User: The target is Carboxypeptidase regulatory-like domain-containing protein.

Target sequence: MKRYPACAGALLLPLLVCACGSETSGDRALYPVSGQVVVDGKPAEGVVVQFHLLNHYRDPDAPRPSATTDATGRFQMKMDEGKQGAPAGQYVATFLWPAAVGGKDKLASAFAEPEESGYIAIVENQPVELPPFAIRMNRKR

Starting binder: NEEDKKYYLVIDINAKIEGKLVMSETIEVPLTKEEFELLKADPELRESTVLSIVQSVKEVIKVETGAEKEGKPVVITARFELEVQ

A model of the two together, with the target as the first chain:
């Protein structure tokens, strides 16, 4: 009489397809991203800049890097947990410029929504200093 | 005459290589009225159209500056809007 052992444990080998780097996709590499906001030709302090991943504006898992400009209008992007930088990606930038803490947006909400902003930034797999975002409040039609 | 109106997608592109501005250009893409209204009504299509153009410009910059051969990245920001002239 011959016994055929049913080796149920022999299927663990599929786990050897390890691109171990891919397992940290929730911790995507972050690249330092800096830039400047200029409104009507002048550096603008206190502008809240947020990046919205293209085609994923409503995805709750999409990265949303943000920053606030300093007295020279410069900013450095960071993620929600205060981690410096942003993942590589193609973004639409939005801008809010409150008149005071909790105040009205001095940009009249013209650039507050990603569908209406019209500013694009591309972050590649490297540190980057972006060209300035030049915002014109009194545009010709 | 309103039939003489011209419709454009206007794209301002700024590009840097190694922190130096290498391009600052405005591209005006002529549109039919039908294309203009389509892009006006559909933000996702509008943004995908702009991105396609920006990516093409980026590739041209990489070739013309030699950045492709030297492995130097091209950093891009763009501004776009729909315009009637």
């Amino acid at each position: 009489m011959k016994r055929y052992p049913a080796c149920a444990g022999a299927l663990l080998l599929p786990l050897l397809v390890c691109a171990c780097g891919s397992e940290t996709s929730g911790d995507r590499a972050l690249y330092p991203v800096s830039g400047q906001v200029v409104v009507d030709g002048k550096p603008a302090e206190g502008v809240v800049v947020q990046f919205h991943l293209l085609n994923h504006y409503r995805d709750p898992d999409a990265p949303r890097p943000s920053a606030t400009t300093d007295a020279t209008g410069r900013f450095q992007m960071k993620m929600d947990e205060g981690k410096q930088g942003a993942p590589a990606g193609q973004y639409v930038a939005t801008f809010l410029w409150p008149a005071a803490v909790g105040g009205k947006d001095k940009l009249a909400s013209a650039f507050a929504e990603p569908e209406e902003s019209g500013y694009i930034a591309i972050v590649e797999n490297q540190p980057v200093e972006l060209p300035p975002f030049a915002i014109r409040m009194n545009r010709k039609r | 005459n309103e039939e003489d109106k011209k419709y454009y997608l206007v794209i301002d592109i700024n590009a840097k290589i190694e922190g130096k501005l290498v391009m600052s250009e405005t591209i005006e893409v002529p549109l039919t009225k039908e294309e203009f209204e389509l892009l006006k009504a559909d933000p996702e299509l509008r943004e995908s159209t702009v991105l396609s153009i920006v990516q093409s410009v980026k590739e041209v910059i990489k070739v013309e500056t030699g950045a492709e051969k030297e492995g130097k990245p091209v950093v891009i920001t763009a501004r776009f809007e729909l315009e009637v002239q």

Advisor: All structures and binding effects here are a model's predictions, presumably reasonable but not measured.

User: The first design makes N14Q, K16R and I76V in the binder. Asn14 and Lys16, on strand 1, touch target Pro131. Ile76, on strand 3, pairs backbones with target Ile122 and rests against it. How would you characterise the effect?

Advisor: Unfavourable: predicted binding suffers. Gln14 and Arg16 still touch Pro131, and Arg16 adds a salt bridge to target Glu129. The shorter Val76 keeps only the backbone bond, so lost packing may contribute.

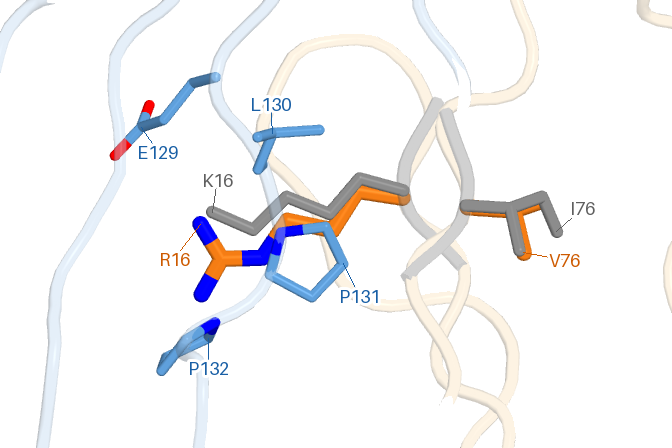
K16R and I76V near target Glu129, Leu130, Pro131 and Pro132, with old side chains gray, new ones orange and target residues blue. These views use one predicted model apiece and draw its polar contacts as dashes; the text counts only contacts that most of the models share.

User: Pro43, on helix 2, touches target Glu115, and Ala78 pairs backbones with target Ile120. Do P43L and A78I help or hurt?

Advisor: Neither, by prediction, so the baseline stays. Both contacts persist, Ile78 adds packing against Ile120, and binder Lys16 bridges to target Glu129. These additions bring no evident net benefit.

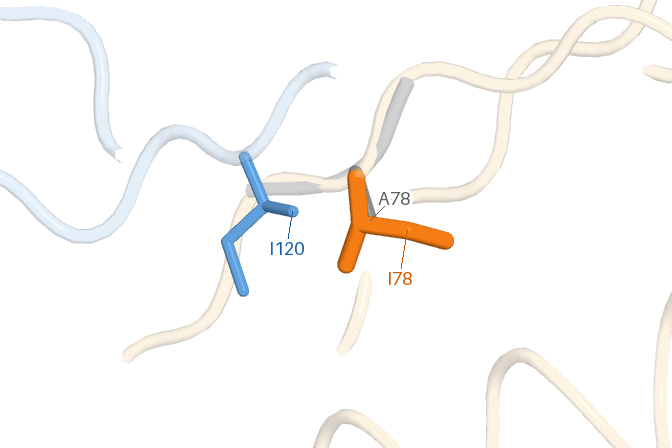
A78I beside target Ile120.

User: Next are K16R and F80Y. Lys16 touches target Pro131, while Phe80, on strand 3, pairs backbones with target Gly118 and lies against it and Ile120. Up, down or flat?

Advisor: Predicted binding goes down. The contacts are unchanged and leave the drop unexplained.

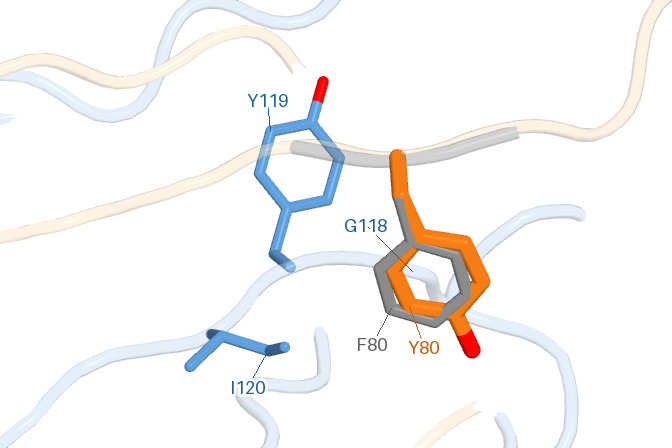
F80Y beside target Gly118, Tyr119 and Ile120.

User: Glu44 grazes target Asn55, and Thr77 sits against target Ala121, Leu130, Pro131 and Phe133. What is the effect of E44F with T77I?

Advisor: Favourable: predicted binding improves, and this becomes the baseline. Phe44 rests on Asn55, and Ile77 keeps all four neighbours. Replacing a hydroxyl with hydrocarbon plausibly suits that nonpolar patch, though either mutation could be responsible.

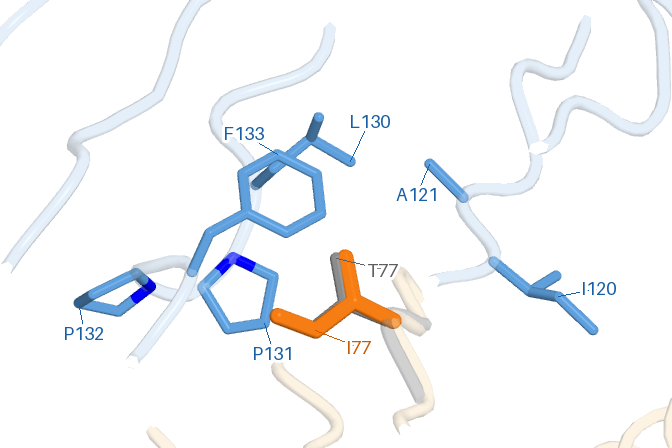
T77I among target Ile120, Ala121, Leu130, Pro131, Pro132 and Phe133.

User: Lys16 touches target Pro131, and Leu51, on helix 2, touches target Leu54 and Gln90. Do K16S and L51K help or hurt?

Advisor: They hurt the prediction badly. Ser16 only brushes target Glu129 and Pro131. Lys51 keeps its neighbours and hydrogen-bonds to Gln90, but puts a charge beside nonpolar Leu54. Either could be costly.

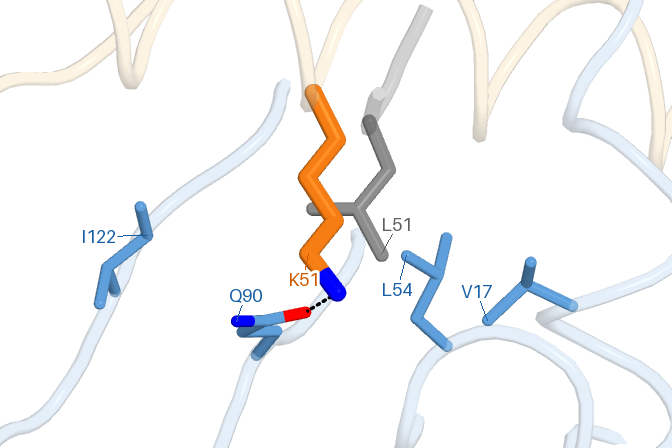
L51K near target Val17, Leu54, Gln90 and Ile122.

User: Phe80 covers target Gly118 and Ile120. With F80L alone, is binding up, down or flat?

Advisor: Down, in the model. Leu80 keeps its Gly118 contacts but loses Ile120, although binder Glu81 now touches target Arg139. A broad ring probably spans this surface better.

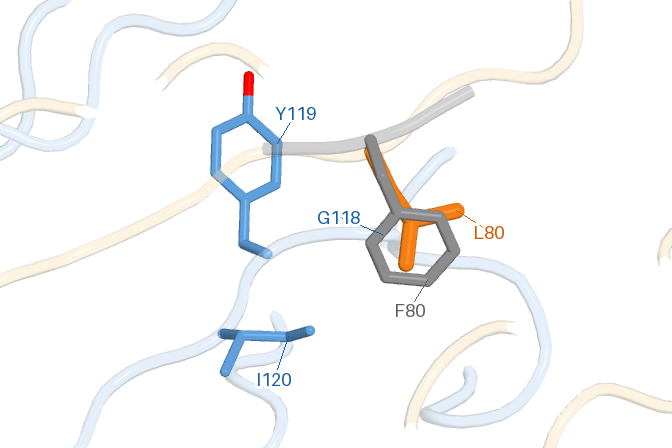
F80L beside target Gly118, Tyr119 and Ile120.

User: Phe44 rests on target Asn55, while Thr26 and Ser52 have no lasting target contact. How would you characterise T26D, F44H and S52W together?

Advisor: Unfavourable: modelled binding suffers. His44 only grazes Asn55, the other two remain unengaged, and the binder shifts position. Lost packing at 44 is one possible cause.

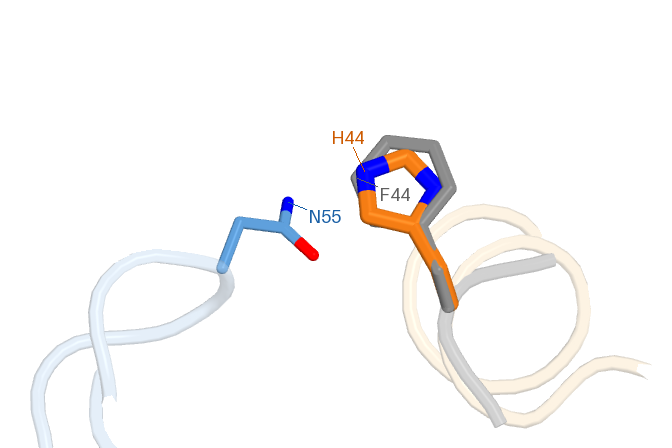
F44H beside target Asn55.

User: Glu47, on helix 2, touches target Leu54 and Tyr57, hydrogen-bonding to the latter. Does E47H help or hurt?

Advisor: It helps predicted binding and joins the baseline. His47 gives up Leu54, keeps both Tyr57 interactions, and touches target Glu115, hydrogen-bonding to its backbone. Binder Ser48 also bonds to target Asn55. A ring that can donate hydrogen bonds probably suits this spot better than an acid near another acid.

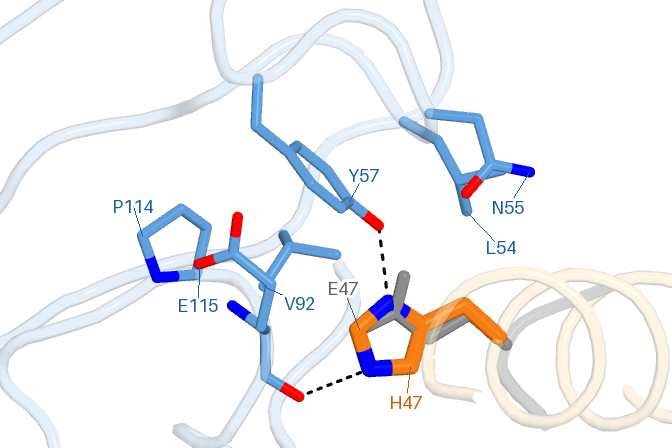
E47H among target Leu54, Asn55, Tyr57, Val92, Pro114 and Glu115.

User: Lys16 now lies against target Leu130 and Pro131. Is K16Y up, down or flat?

Advisor: Sharply down, by prediction. Tyr16 touches only Pro131 and the binder moves, losing the contacts of Asn14 with target Pro131, His47 with the Glu115 backbone, and the Ile76 side chain with Ile122. A bulky ring seems to fit poorly where slender lysine lay.

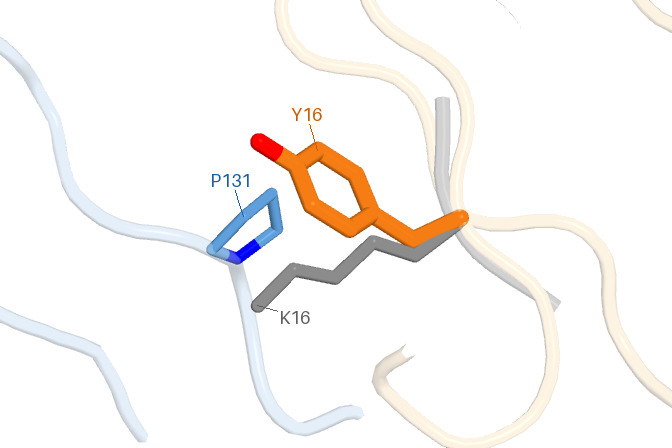
K16Y beside target Pro131.

User: Phe44 rests on target Asn55, and Val74, in a loop, brushes target Glu124. What do F44P and V74H do?

Advisor: They are unfavourable: expected binding suffers. His74 gains a backbone hydrogen bond to Glu124, but Pro44 scarcely reaches Asn55, and binder Ser48 loses its bond there. Again, losing the phenyl ring may matter.

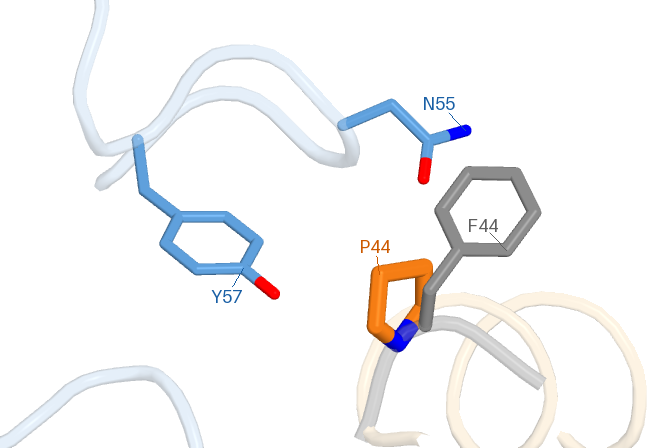
F44P near target Asn55 and Tyr57.

User: Pro73 touches target Gln126, and Ala78 pairs with target Ile120. Arg79 touches and hydrogen-bonds to target Tyr119, close to the like charges of target Arg136 and Arg139. Do P73R, A78D and R79T help or hurt?

Advisor: They hurt greatly in the model. Arg73 adds a salt bridge to target Glu124 and a bond to the Pro127 backbone, while Thr79 touches Tyr119 without bonding. Asp78 stays paired but brings charge beside nonpolar Ile120, a plausible though untested culprit.

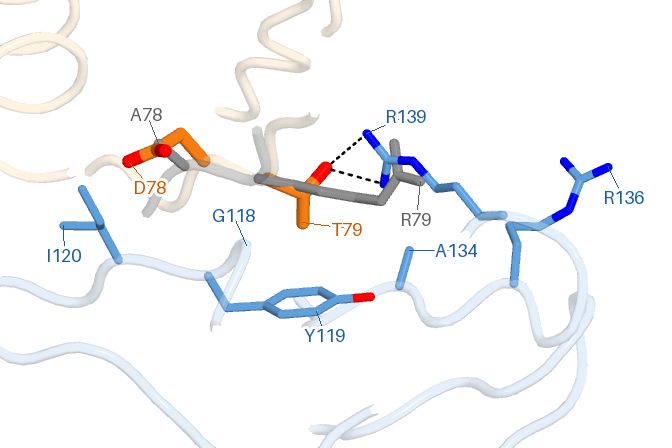
R79T and A78D near target Gly118, Tyr119, Ile120, Ala134, Arg136 and Arg139.

User: Asn14 touches target Pro131, and Ile77 meets target Ala121, Leu130, Pro131 and Phe133. For N14I with I77M, up, down or flat?

Advisor: Predicted binding is down. Ile14 keeps Pro131, but Met77 loses Ala121 and Leu130. Branched isoleucine may fill this patch better, although N14I could share the blame.

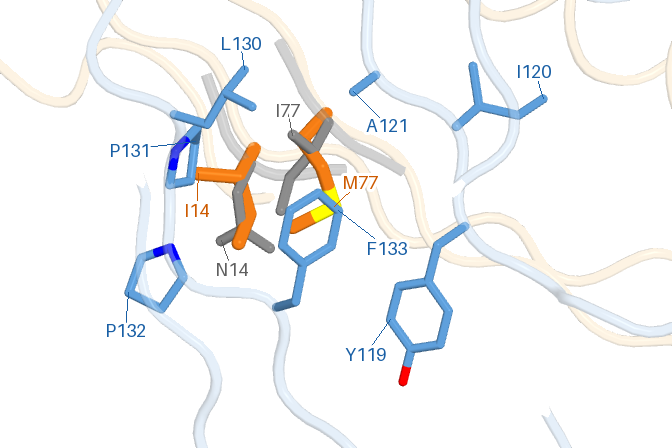
I77M and N14I near target Tyr119, Ile120, Ala121, Leu130, Pro131, Pro132 and Phe133.

User: Arg79 bonds to target Tyr119 near two target arginines. How would you characterise R79F?

Advisor: Neutral: predicted binding is essentially unaltered, and Arg79 stays. Phe79 lies against target Gly118, Tyr119 and Arg139. Added packing and relief from repulsion may offset the lost hydrogen bond.

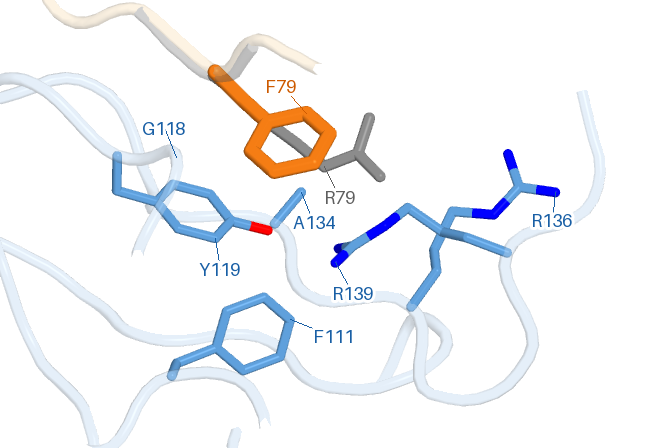
R79F among target Phe111, Gly118, Tyr119, Ala134, Arg136 and Arg139.

User: Thr26 has no stable target contact, Ser48 bonds to target Asn55, and Val75 touches target Val128 and Leu130. Do T26L, S48N and V75N help or hurt?

Advisor: They help, by prediction, and all enter the baseline. Leu26 grazes target Arg141, and Asn48 keeps the Asn55 bond. Asn75 touches Val128 and target Glu129, bonding to the latter's backbone. Binder Lys16 bridges to Glu129, and Arg79 engages Arg141, clear of Arg136 and Arg139. Better polar pairing may explain the gain, but no mutation is isolated.

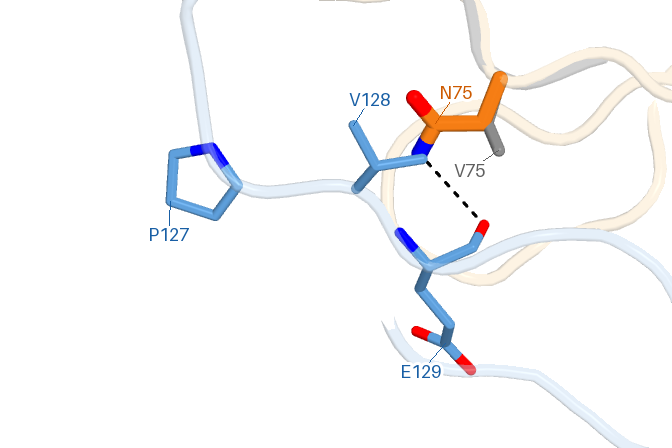
V75N beside target Pro127, Val128 and Glu129.

User: Phe80 now covers target Gly118, Tyr119 and Ile120, and Glu81 bonds to the target Arg141 backbone. With F80N and E81P, up, down or flat?

Advisor: Far down, in the prediction. Asn80 retains only Gly118, and Pro81 makes no lasting contact. Salt bridges from binder Glu28 to target Arg141 and binder Arg46 to target Glu116 also vanish. Losing the ring probably costs packing, and proline may distort the strand.

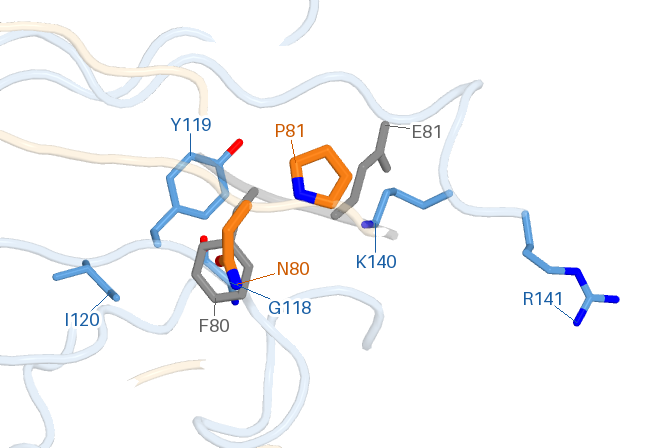
F80N and E81P near target Gly118, Tyr119, Ile120, Lys140 and Arg141.

User: Asn14 touches target Pro131, Ile77 fills its nonpolar patch, and Arg79 bonds to target Tyr119 and Arg141. What is the effect of N14I, I77T and R79F?

Advisor: Unfavourable: computed binding suffers. Ile14 keeps Pro131, Thr77 loses target Ala121, and Phe79 trades its hydrogen bonds for packing on target Gly118, Tyr119 and Arg139. The binder shifts, and its Lys16, Glu28 and Arg46 lose their salt bridges. R79F was neutral earlier, but it may cost more now that Arg79 engages Arg141.

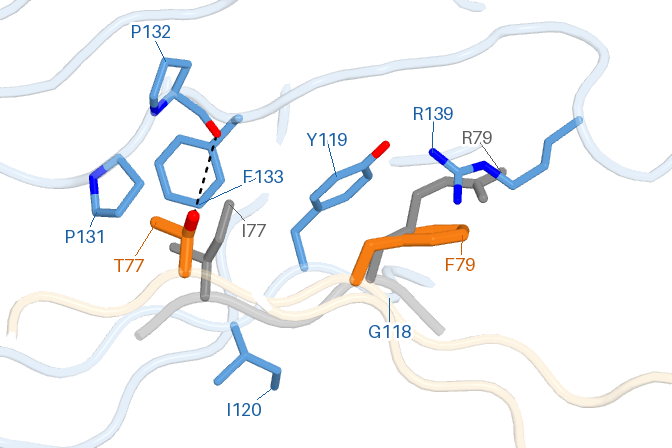
I77T and R79F near target Gly118, Tyr119, Ile120, Pro131, Pro132, Phe133 and Arg139.

User: Which design is best overall?

Advisor: The one carrying T26L, E44F, E47H, S48N, V75N and T77I. It is predicted to bind far better than the start, with a confidently modelled interface.

Final binder: NEEDKKYYLVIDINAKIEGKLVMSELIEVPLTKEEFELLKADPFLRHNTVLSIVQSVKEVIKVETGAEKEGKPVNIIARFELEVQ

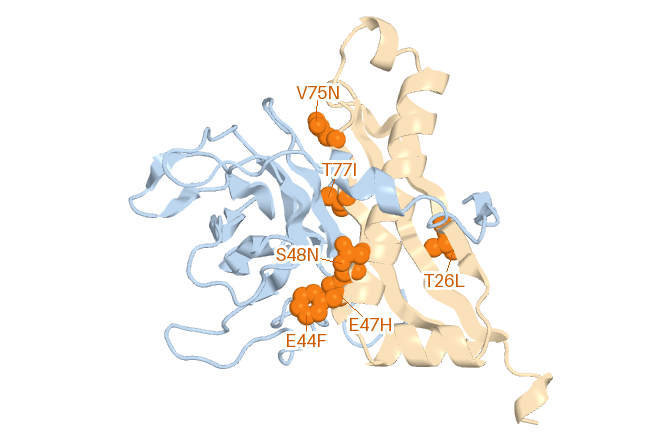
The final complex, with the target pale blue, the binder pale orange and the side chains that differ from the start as orange spheres.

User: What does this target want from a binder?

Advisor: The predictions favour a strand that pairs binder positions 76, 78 and 80 with target Ile122, Ile120 and Gly118. Along it, they favour phenylalanine at 80 and, less certainly, isoleucine at 77 against the target's nonpolar patch and asparagine at 75 for the Glu129 backbone. Position 79 accepted arginine or phenylalanine, though arginine ultimately also bonds to target Arg141.

On the helix, they favour histidine at 47 between target Tyr57 and Glu115, and probably phenylalanine at 44 and leucine at 51. Lysine at 16 lies along target Pro131 and reaches Glu129.

They argue against tyrosine at 16 and leucine at 80. Combined mutations also caution against charges at 51 or 78 and proline at 81. An added salt bridge or hydrogen bond does not by itself ensure better predicted binding.